Biochemist: The target is cytosine deaminase.

Target sequence: MAIESHHFDFMLEAIREAEASIAQGGLPIGAVLTRDNKIIARGHNNRVQENNPILHGEMSCLREAGAISFHDTVMYTTLSPCSMCAGALGLFKVKLVVIGESVTFEGSKDILDKFGIPWIDLADERSITMMKNWRSIPANERLWQGDIGN

Starting minibinder: MARKLTKEEILEKLKDTAEYYEEALAKAREYVISKYGEGEGLEKFEQYAKFLFGMEEADVKFYLKRLEEL

A model of the two together, with the target as the first chain:
Amino acid sequence: MAIESHHFDFMLEAIREAEASIAQGGLPIGAVLTRDNKIIARGHNNRVQENNPILHGEMSCLREAGAISFHDTVMYTTLSPCSMCAGALGLFKVKLVVIGESVTFEGSKDILDKFGIPWIDLADERSITMMKNWRSIPANERLWQGDIGN
Amino acid sequence: MARKLTKEEILEKLKDTAEYYEEALAKAREYVISKYGEGEGLEKFEQYAKFLFGMEEADVKFYLKRLEEL
């Protein structure tokens, strides 16, 4: 195994953001943004909390970061990014996207590829378990389906 | 250029996990009882507690697997 251990440490921080979202009644999708191996922004999905469908975890995290250069940043997200988020990460030329899992949702790795943005899929069992357990409740499954345009 | 966590780092992560979920459970209890009252709040707290227990188990398994790889 050559996947760097610090990626799993930052993924844990993204998972903690996702767990904070659940505590607020929202979807457990979290993200952290790093530069020079330090967290410079964090966020979670705020669809429910702010009644705003574009506030996915990555988007909330980018909003927290503000209008900075993203060229030297790494985005850690608990779930493979959708087309909207992949487009944003590509537009701002994030250095690397580290994905917790894509079992729940394949996402838009193809869009990241189109923009030349490298990515790593950790297949982190903590991220997989989080979505599986949360989605087992029917009301949460309905929230999830709405978040991916169904 | 990855480095493995040391045994000491893994044990510290296990301690951190326990502390995090103990606090998360206490906060969840306060939140749901204050918002929904003791009857409905207890039921919602039980759902949150089951979720939090599942996440604690996943975190612990993650670190135990890495400890076994040492």

Structural biologist: All structures and binding effects here are computed, not measured, and reflect how a prediction model judges the interface.

Biochemist: Could F62Y cost the binder some of its grip?

Structural biologist: Yes, the predicted grip loosens relative to the starting design, our reference. Binder F62, on helix 2, rests against target F8 and R126. Tyrosine adds a hydroxyl that may be awkward to bury there, but the variant has no reliable pose to confirm that.

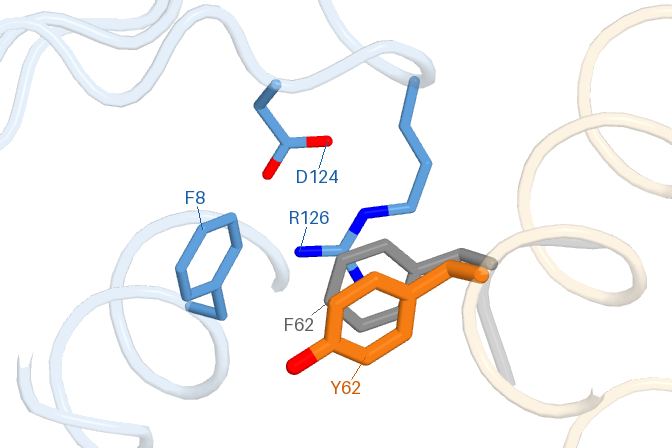
F62Y beside target F8, D124 and R126, with the old side chain gray, the new one orange and target residues blue. Here and below, any dashes link polar atoms that lie close in one sampled model; only those that persist from model to model count as bonds in the text.

Biochemist: Weaker or stronger: the binder with Y20F?

Structural biologist: Weaker, by prediction. On helix 1, binder Y20 lies against target R16 and hydrogen-bonds to E19. Phenylalanine keeps the ring but lacks the hydroxyl for that bond, a plausible cause, though the variant's placement is uncertain.

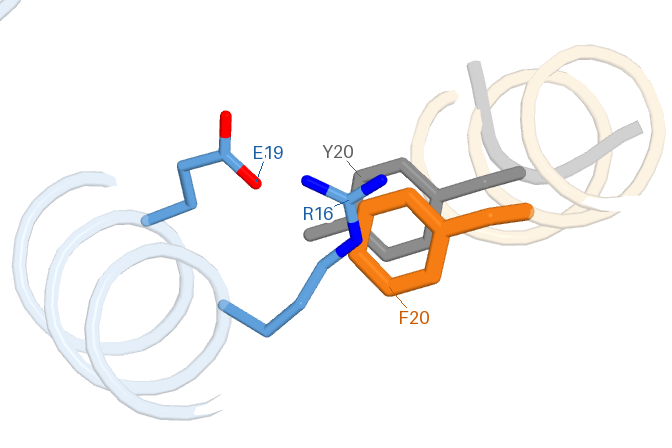
Y20F with target R16 and E19.

Biochemist: If the reference acquires K13N, which way does binding move?

Structural biologist: Sharply downward, most likely. Binder K13, on helix 1, forms a salt bridge with target D9. Asparagine is shorter and neutral, so it presumably gives up both reach and attraction. No dependable pose emerges.

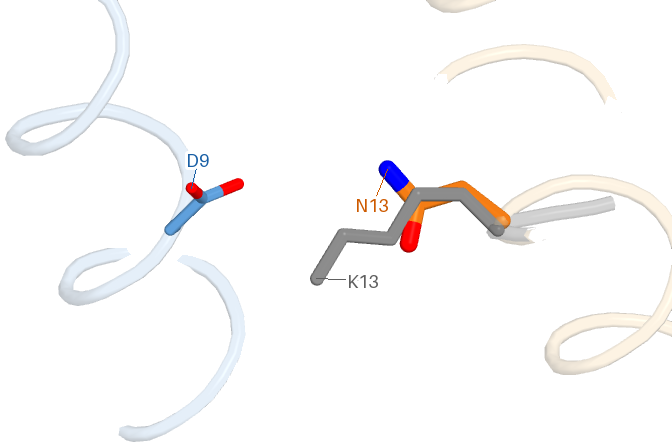
K13N with target D9.

Biochemist: Does the Y21W variant bind more tightly than the reference?

Structural biologist: No, predicted binding is far weaker. Binder Y21, on helix 1, both hydrogen-bonds to and packs against target R16 and E19. Tryptophan is bulkier and has no hydroxyl, so it probably cannot reproduce that arrangement, although its own contacts are unresolved.

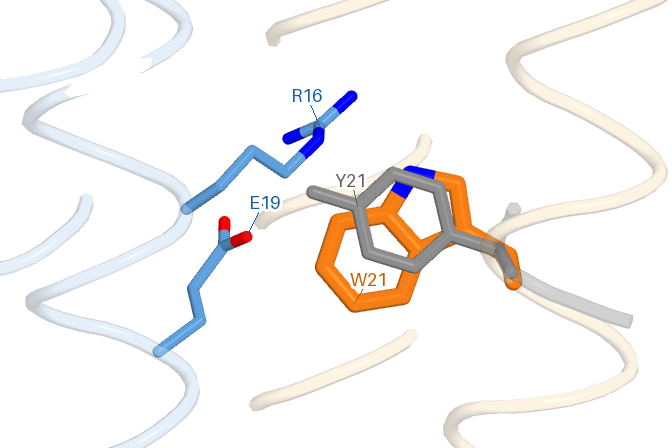
Y21W with target R16 and E19.

Biochemist: If we swap in Y63F, does the binder hold on any differently?

Structural biologist: Yes, it is predicted to lose much of its hold. Binder Y63, on helix 2, hydrogen-bonds to target R126. Removing the hydroxyl would remove that bond, which may explain the loss, but the model cannot place this variant with confidence.

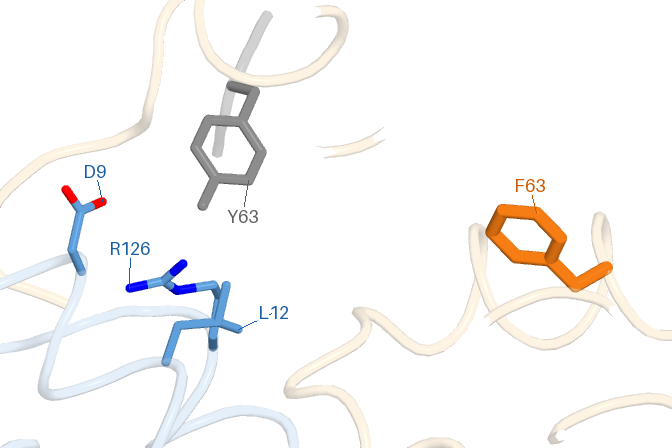
Y63F laid onto the reference pose, with target D9, L12 and R126.

Biochemist: Does F62K reduce how well the binder holds on?

Structural biologist: Yes, the modelled hold is greatly reduced. The ring that meets target F8 and R126 gives way to a flexible, positive chain. Lost packing and repulsion from the arginine are reasonable guesses, without a trustworthy pose to check them.

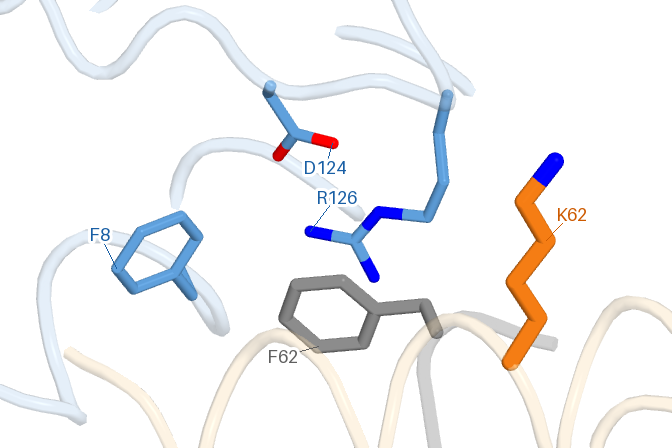
F62K overlaid on the reference pose, with target F8, D124 and R126.

Biochemist: Could M1E loosen the grip?

Structural biologist: Yes, the computed grip loosens. Binder M1 sits in the N-terminal loop with no steady target contact, and the variant has no settled pose. The contacts don't explain this result.

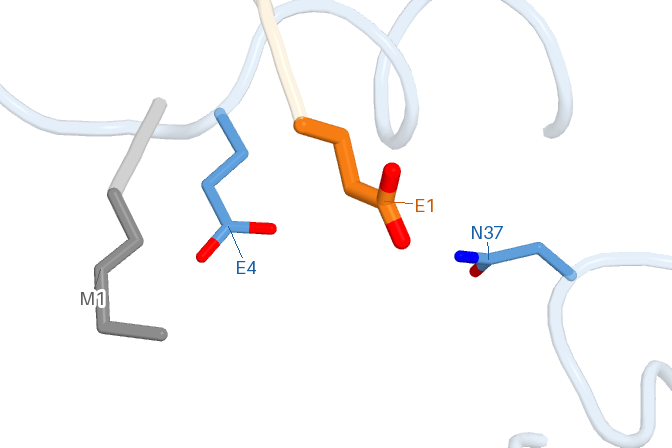
M1E laid onto the reference pose, with target E4 and N37.

Biochemist: Is the binder weaker or stronger with K13L?

Structural biologist: Much weaker, the model predicts, with no clear placement. Leucine suits a helix but cannot form a salt bridge with target D9. Since both polar and hydrophobic neutral replacements fare badly, the positive charge seems to be what matters.

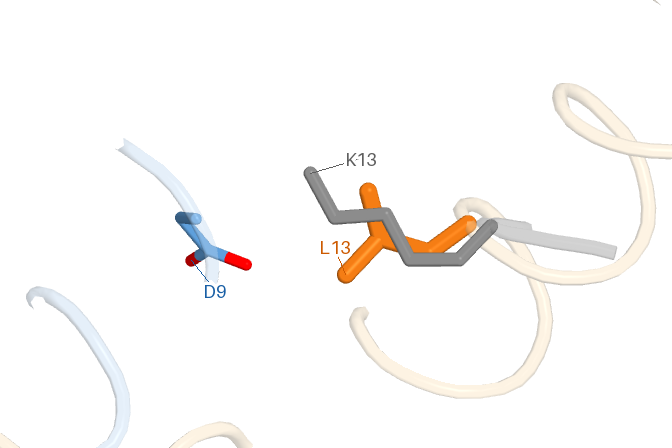
K13L overlaid on the reference pose, with target D9.

Biochemist: Suppose the reference takes on F62I. Where does binding go?

Structural biologist: Far downward, in the prediction, and the pose is uncertain. Isoleucine is hydrophobic but branched, without a flat face to offer target F8 and R126. Hydrophobicity alone appears insufficient. The starting design remains the reference.

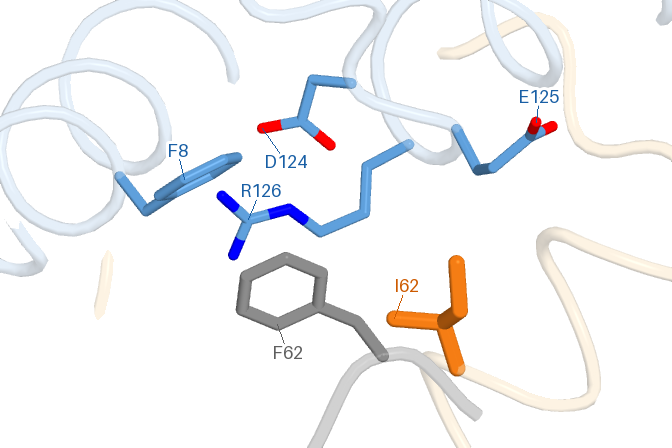
F62I laid onto the reference pose, with target F8, D124, E125 and R126.

Biochemist: Does the D59E variant bind the target more tightly?

Structural biologist: Yes, it is predicted to bind far more tightly. Binder D59, on helix 2, forms a salt bridge with target R16. Glutamate keeps it and, being one methylene longer, also packs against target R126. That added contact may outweigh its closeness to the like charge of target E19. D59E is carried into the reference.

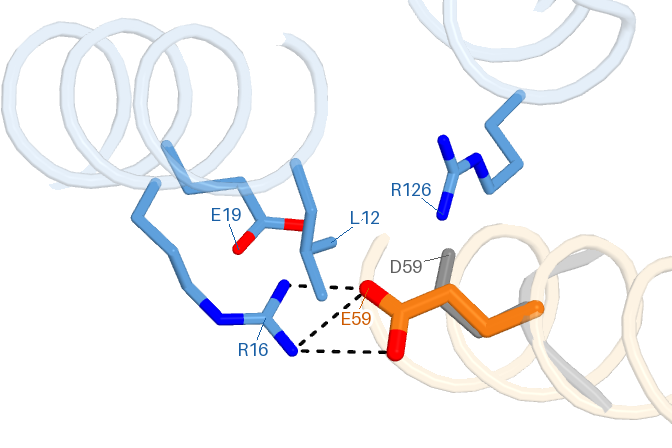
D59E with target L12, R16, E19 and R126.

Biochemist: With V32F swapped in, is the hold any different?

Structural biologist: Yes, the binder is expected to hold on better. Its V32, on helix 1, has no steady contact, whereas phenylalanine reaches target A23, whose small side chain plausibly leaves room for a ring.

Elsewhere, binder Y21 gains packing against target R16, binder Y48 a hydrogen bond to the backbone of target E19, and binder F51 packing against that same glutamate. Binder Q47 loses contact with target I137, and binder E59 is no longer close to target E19. The benefit may come partly from these shifts. The reference now carries D59E and V32F.

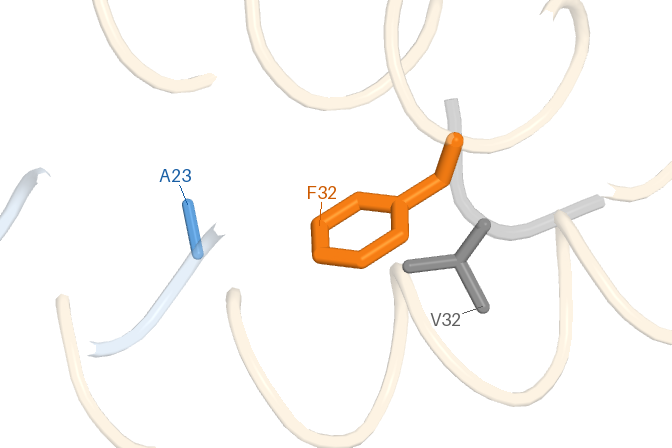
V32F with target A23.

Biochemist: Does M1Q reduce the hold?

Structural biologist: No, the predicted hold is about the same. Where methionine has no steady partner, glutamine only grazes target E4, apparently too lightly to matter. The reference keeps M1.

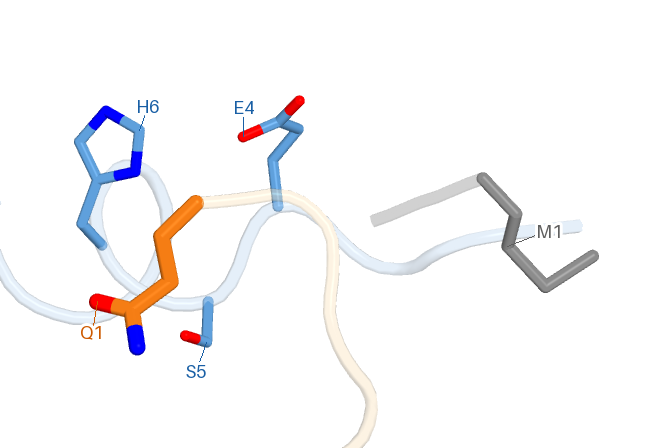
M1Q with target E4, S5 and H6, the old binder laid onto the new pose.

Biochemist: Could F62L cost the binder some grip?

Structural biologist: Yes, a great deal of its predicted grip. Leucine still meets target R126 but loses F8. Binder F32, L52 and A58 also lose their packing against target A23, E19 and T129, respectively. A new backbone hydrogen bond from binder R3 to target S5, and packing of binder M55 against target R126, apparently don't compensate. Taken together, the changes at position 62 suggest a need for a plain aromatic ring, and F62 stays.

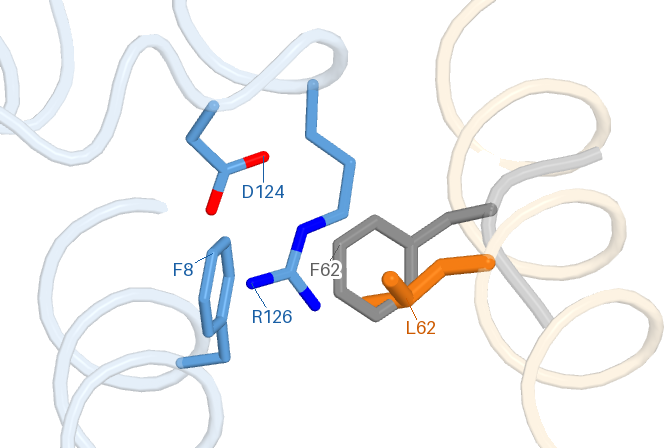
F62L with target F8, D124 and R126.

Biochemist: Weaker or stronger with K50D?

Structural biologist: Neither, according to the model. Binder position 50, on helix 2, makes no lasting target contact as lysine or aspartate, which is probably why reversing its charge matters so little. The change is not kept.

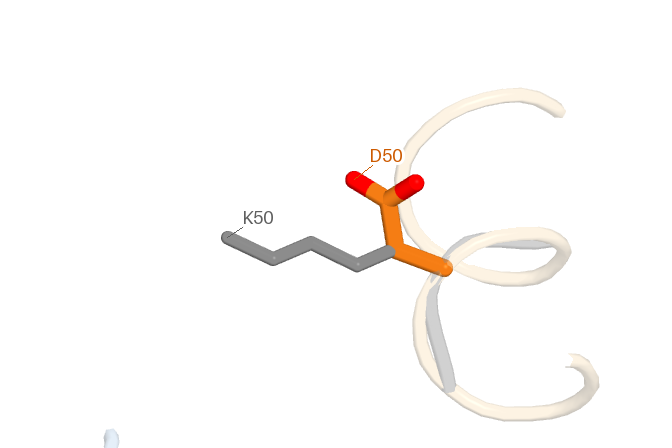
K50D, with no target residue close enough to be drawn.

Biochemist: If the reference acquires Y48F, which direction does binding take?

Structural biologist: Predicted binding stays about flat. Binder Y48, on helix 2, lies against target I22 and A23 and hydrogen-bonds to the backbone of E19. Phenylalanine loses the bond but retains the packing, suggesting that the ring does the useful work. The reference keeps Y48.

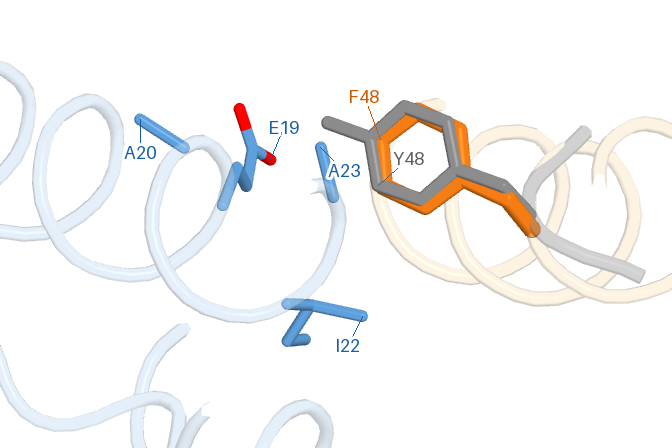
Y48F with target E19, A20, I22 and A23.

Biochemist: Does the Y31F variant bind more tightly than the reference?

Structural biologist: No, computed binding is essentially unchanged. Binder Y31, on helix 1, just brushes target A23 and Q24, and phenylalanine brushes only A23. The hydroxyl seems to contribute little at this edge. Y31 remains.

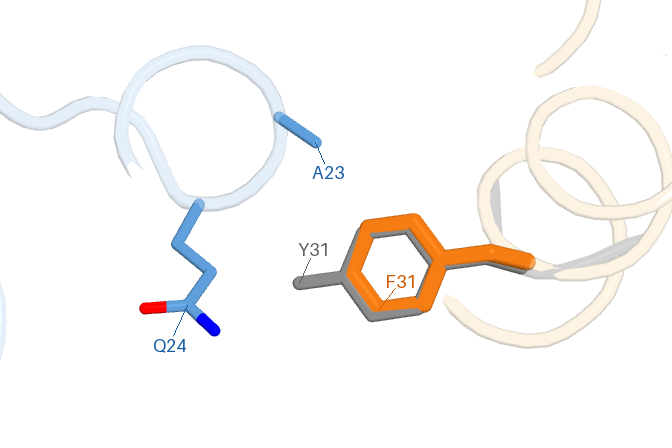
Y31F with target A23 and Q24.

Biochemist: If we swap in E59T, does the binder hold on differently?

Structural biologist: Not really; the modelled hold is much as before. Binder E59 now packs against target L12 and R126 and forms its salt bridge with R16. Threonine keeps only the R126 contact, and binder Y21 also loses its hydrogen bond and packing with target R16.

So the salt bridge looks dispensable here. Glutamate and threonine share packing against target R126, which the original aspartate lacks, and that may count for more than charge, though threonine is tried only alongside V32F. E59 stays.

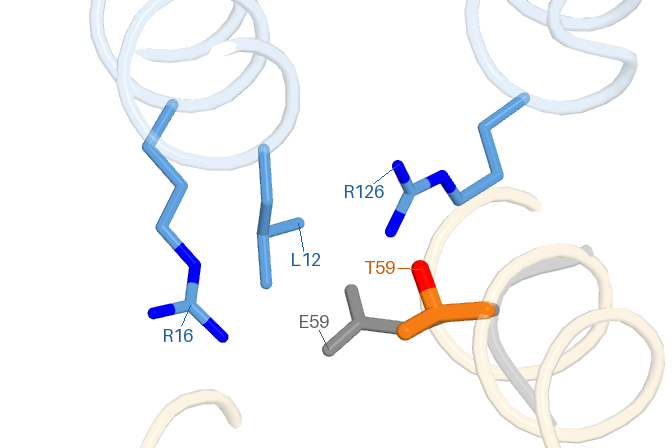
E59T with target L12, R16 and R126.

Biochemist: Does Y20K lessen the hold on the target?

Structural biologist: Yes, the predicted hold falls steeply. The ring of binder Y20 rests against target R16, while lysine gives up that packing and brings a positive charge close to the arginine. Repulsion probably compounds the loss, despite a new contact between binder M55 and target R126. The reference keeps Y20.

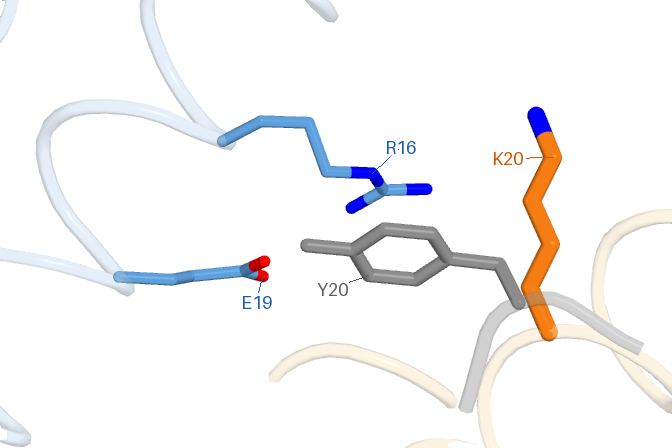
Y20K with target R16 and E19.

Biochemist: Which design comes out best overall?

Structural biologist: The one carrying D59E and V32F. Its predicted binding is far better than the starting design's, and its interface is modelled with confidence.

Final sequence: MARKLTKEEILEKLKDTAEYYEEALAKAREYFISKYGEGEGLEKFEQYAKFLFGMEEAEVKFYLKRLEEL

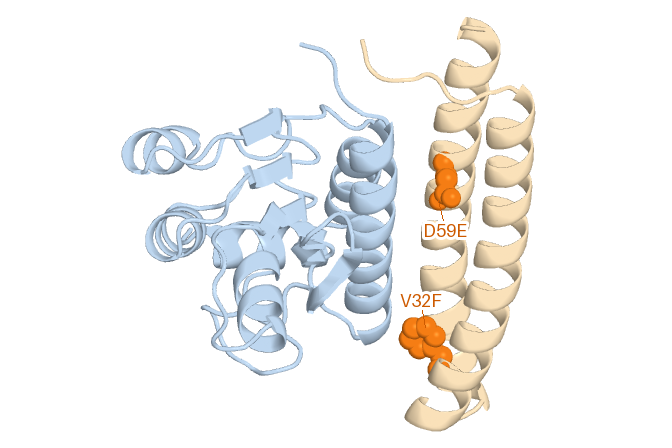
The whole final complex, with the target pale blue, the binder pale orange and the side chains changed by D59E and V32F as orange spheres.

Biochemist: What does this target want from a binder?

Structural biologist: The predictions favor aromatic packing supported by selected polar contacts. On binder helix 1, that means a positive K13 opposite target D9, tyrosines at 20 and 21 around target R16 and E19, and a phenylalanine at 32 to reach target A23.

On helix 2, they favor phenylalanine at 62 against target F8 and R126, and a side chain at 59 that also packs against R126, whether glutamate or threonine. Either tyrosine or phenylalanine serves at 48, beside target I22 and A23. Binder Y63 is worth keeping, since its hydroxyl appears important in the starting design, although its hydrogen bond is not among the final contacts. Binder F51 and M55 cover target M130, but no variant tests them.

The predictions argue against neutralizing binder K13, replacing Y21 with tryptophan, removing the hydroxyl of Y20 or putting a positive charge there, and trading F62 for tyrosine, lysine or an aliphatic residue. The changes tried at peripheral positions 1, 31 and 50 offer no predicted gain, and glutamate at position 1 is disfavored.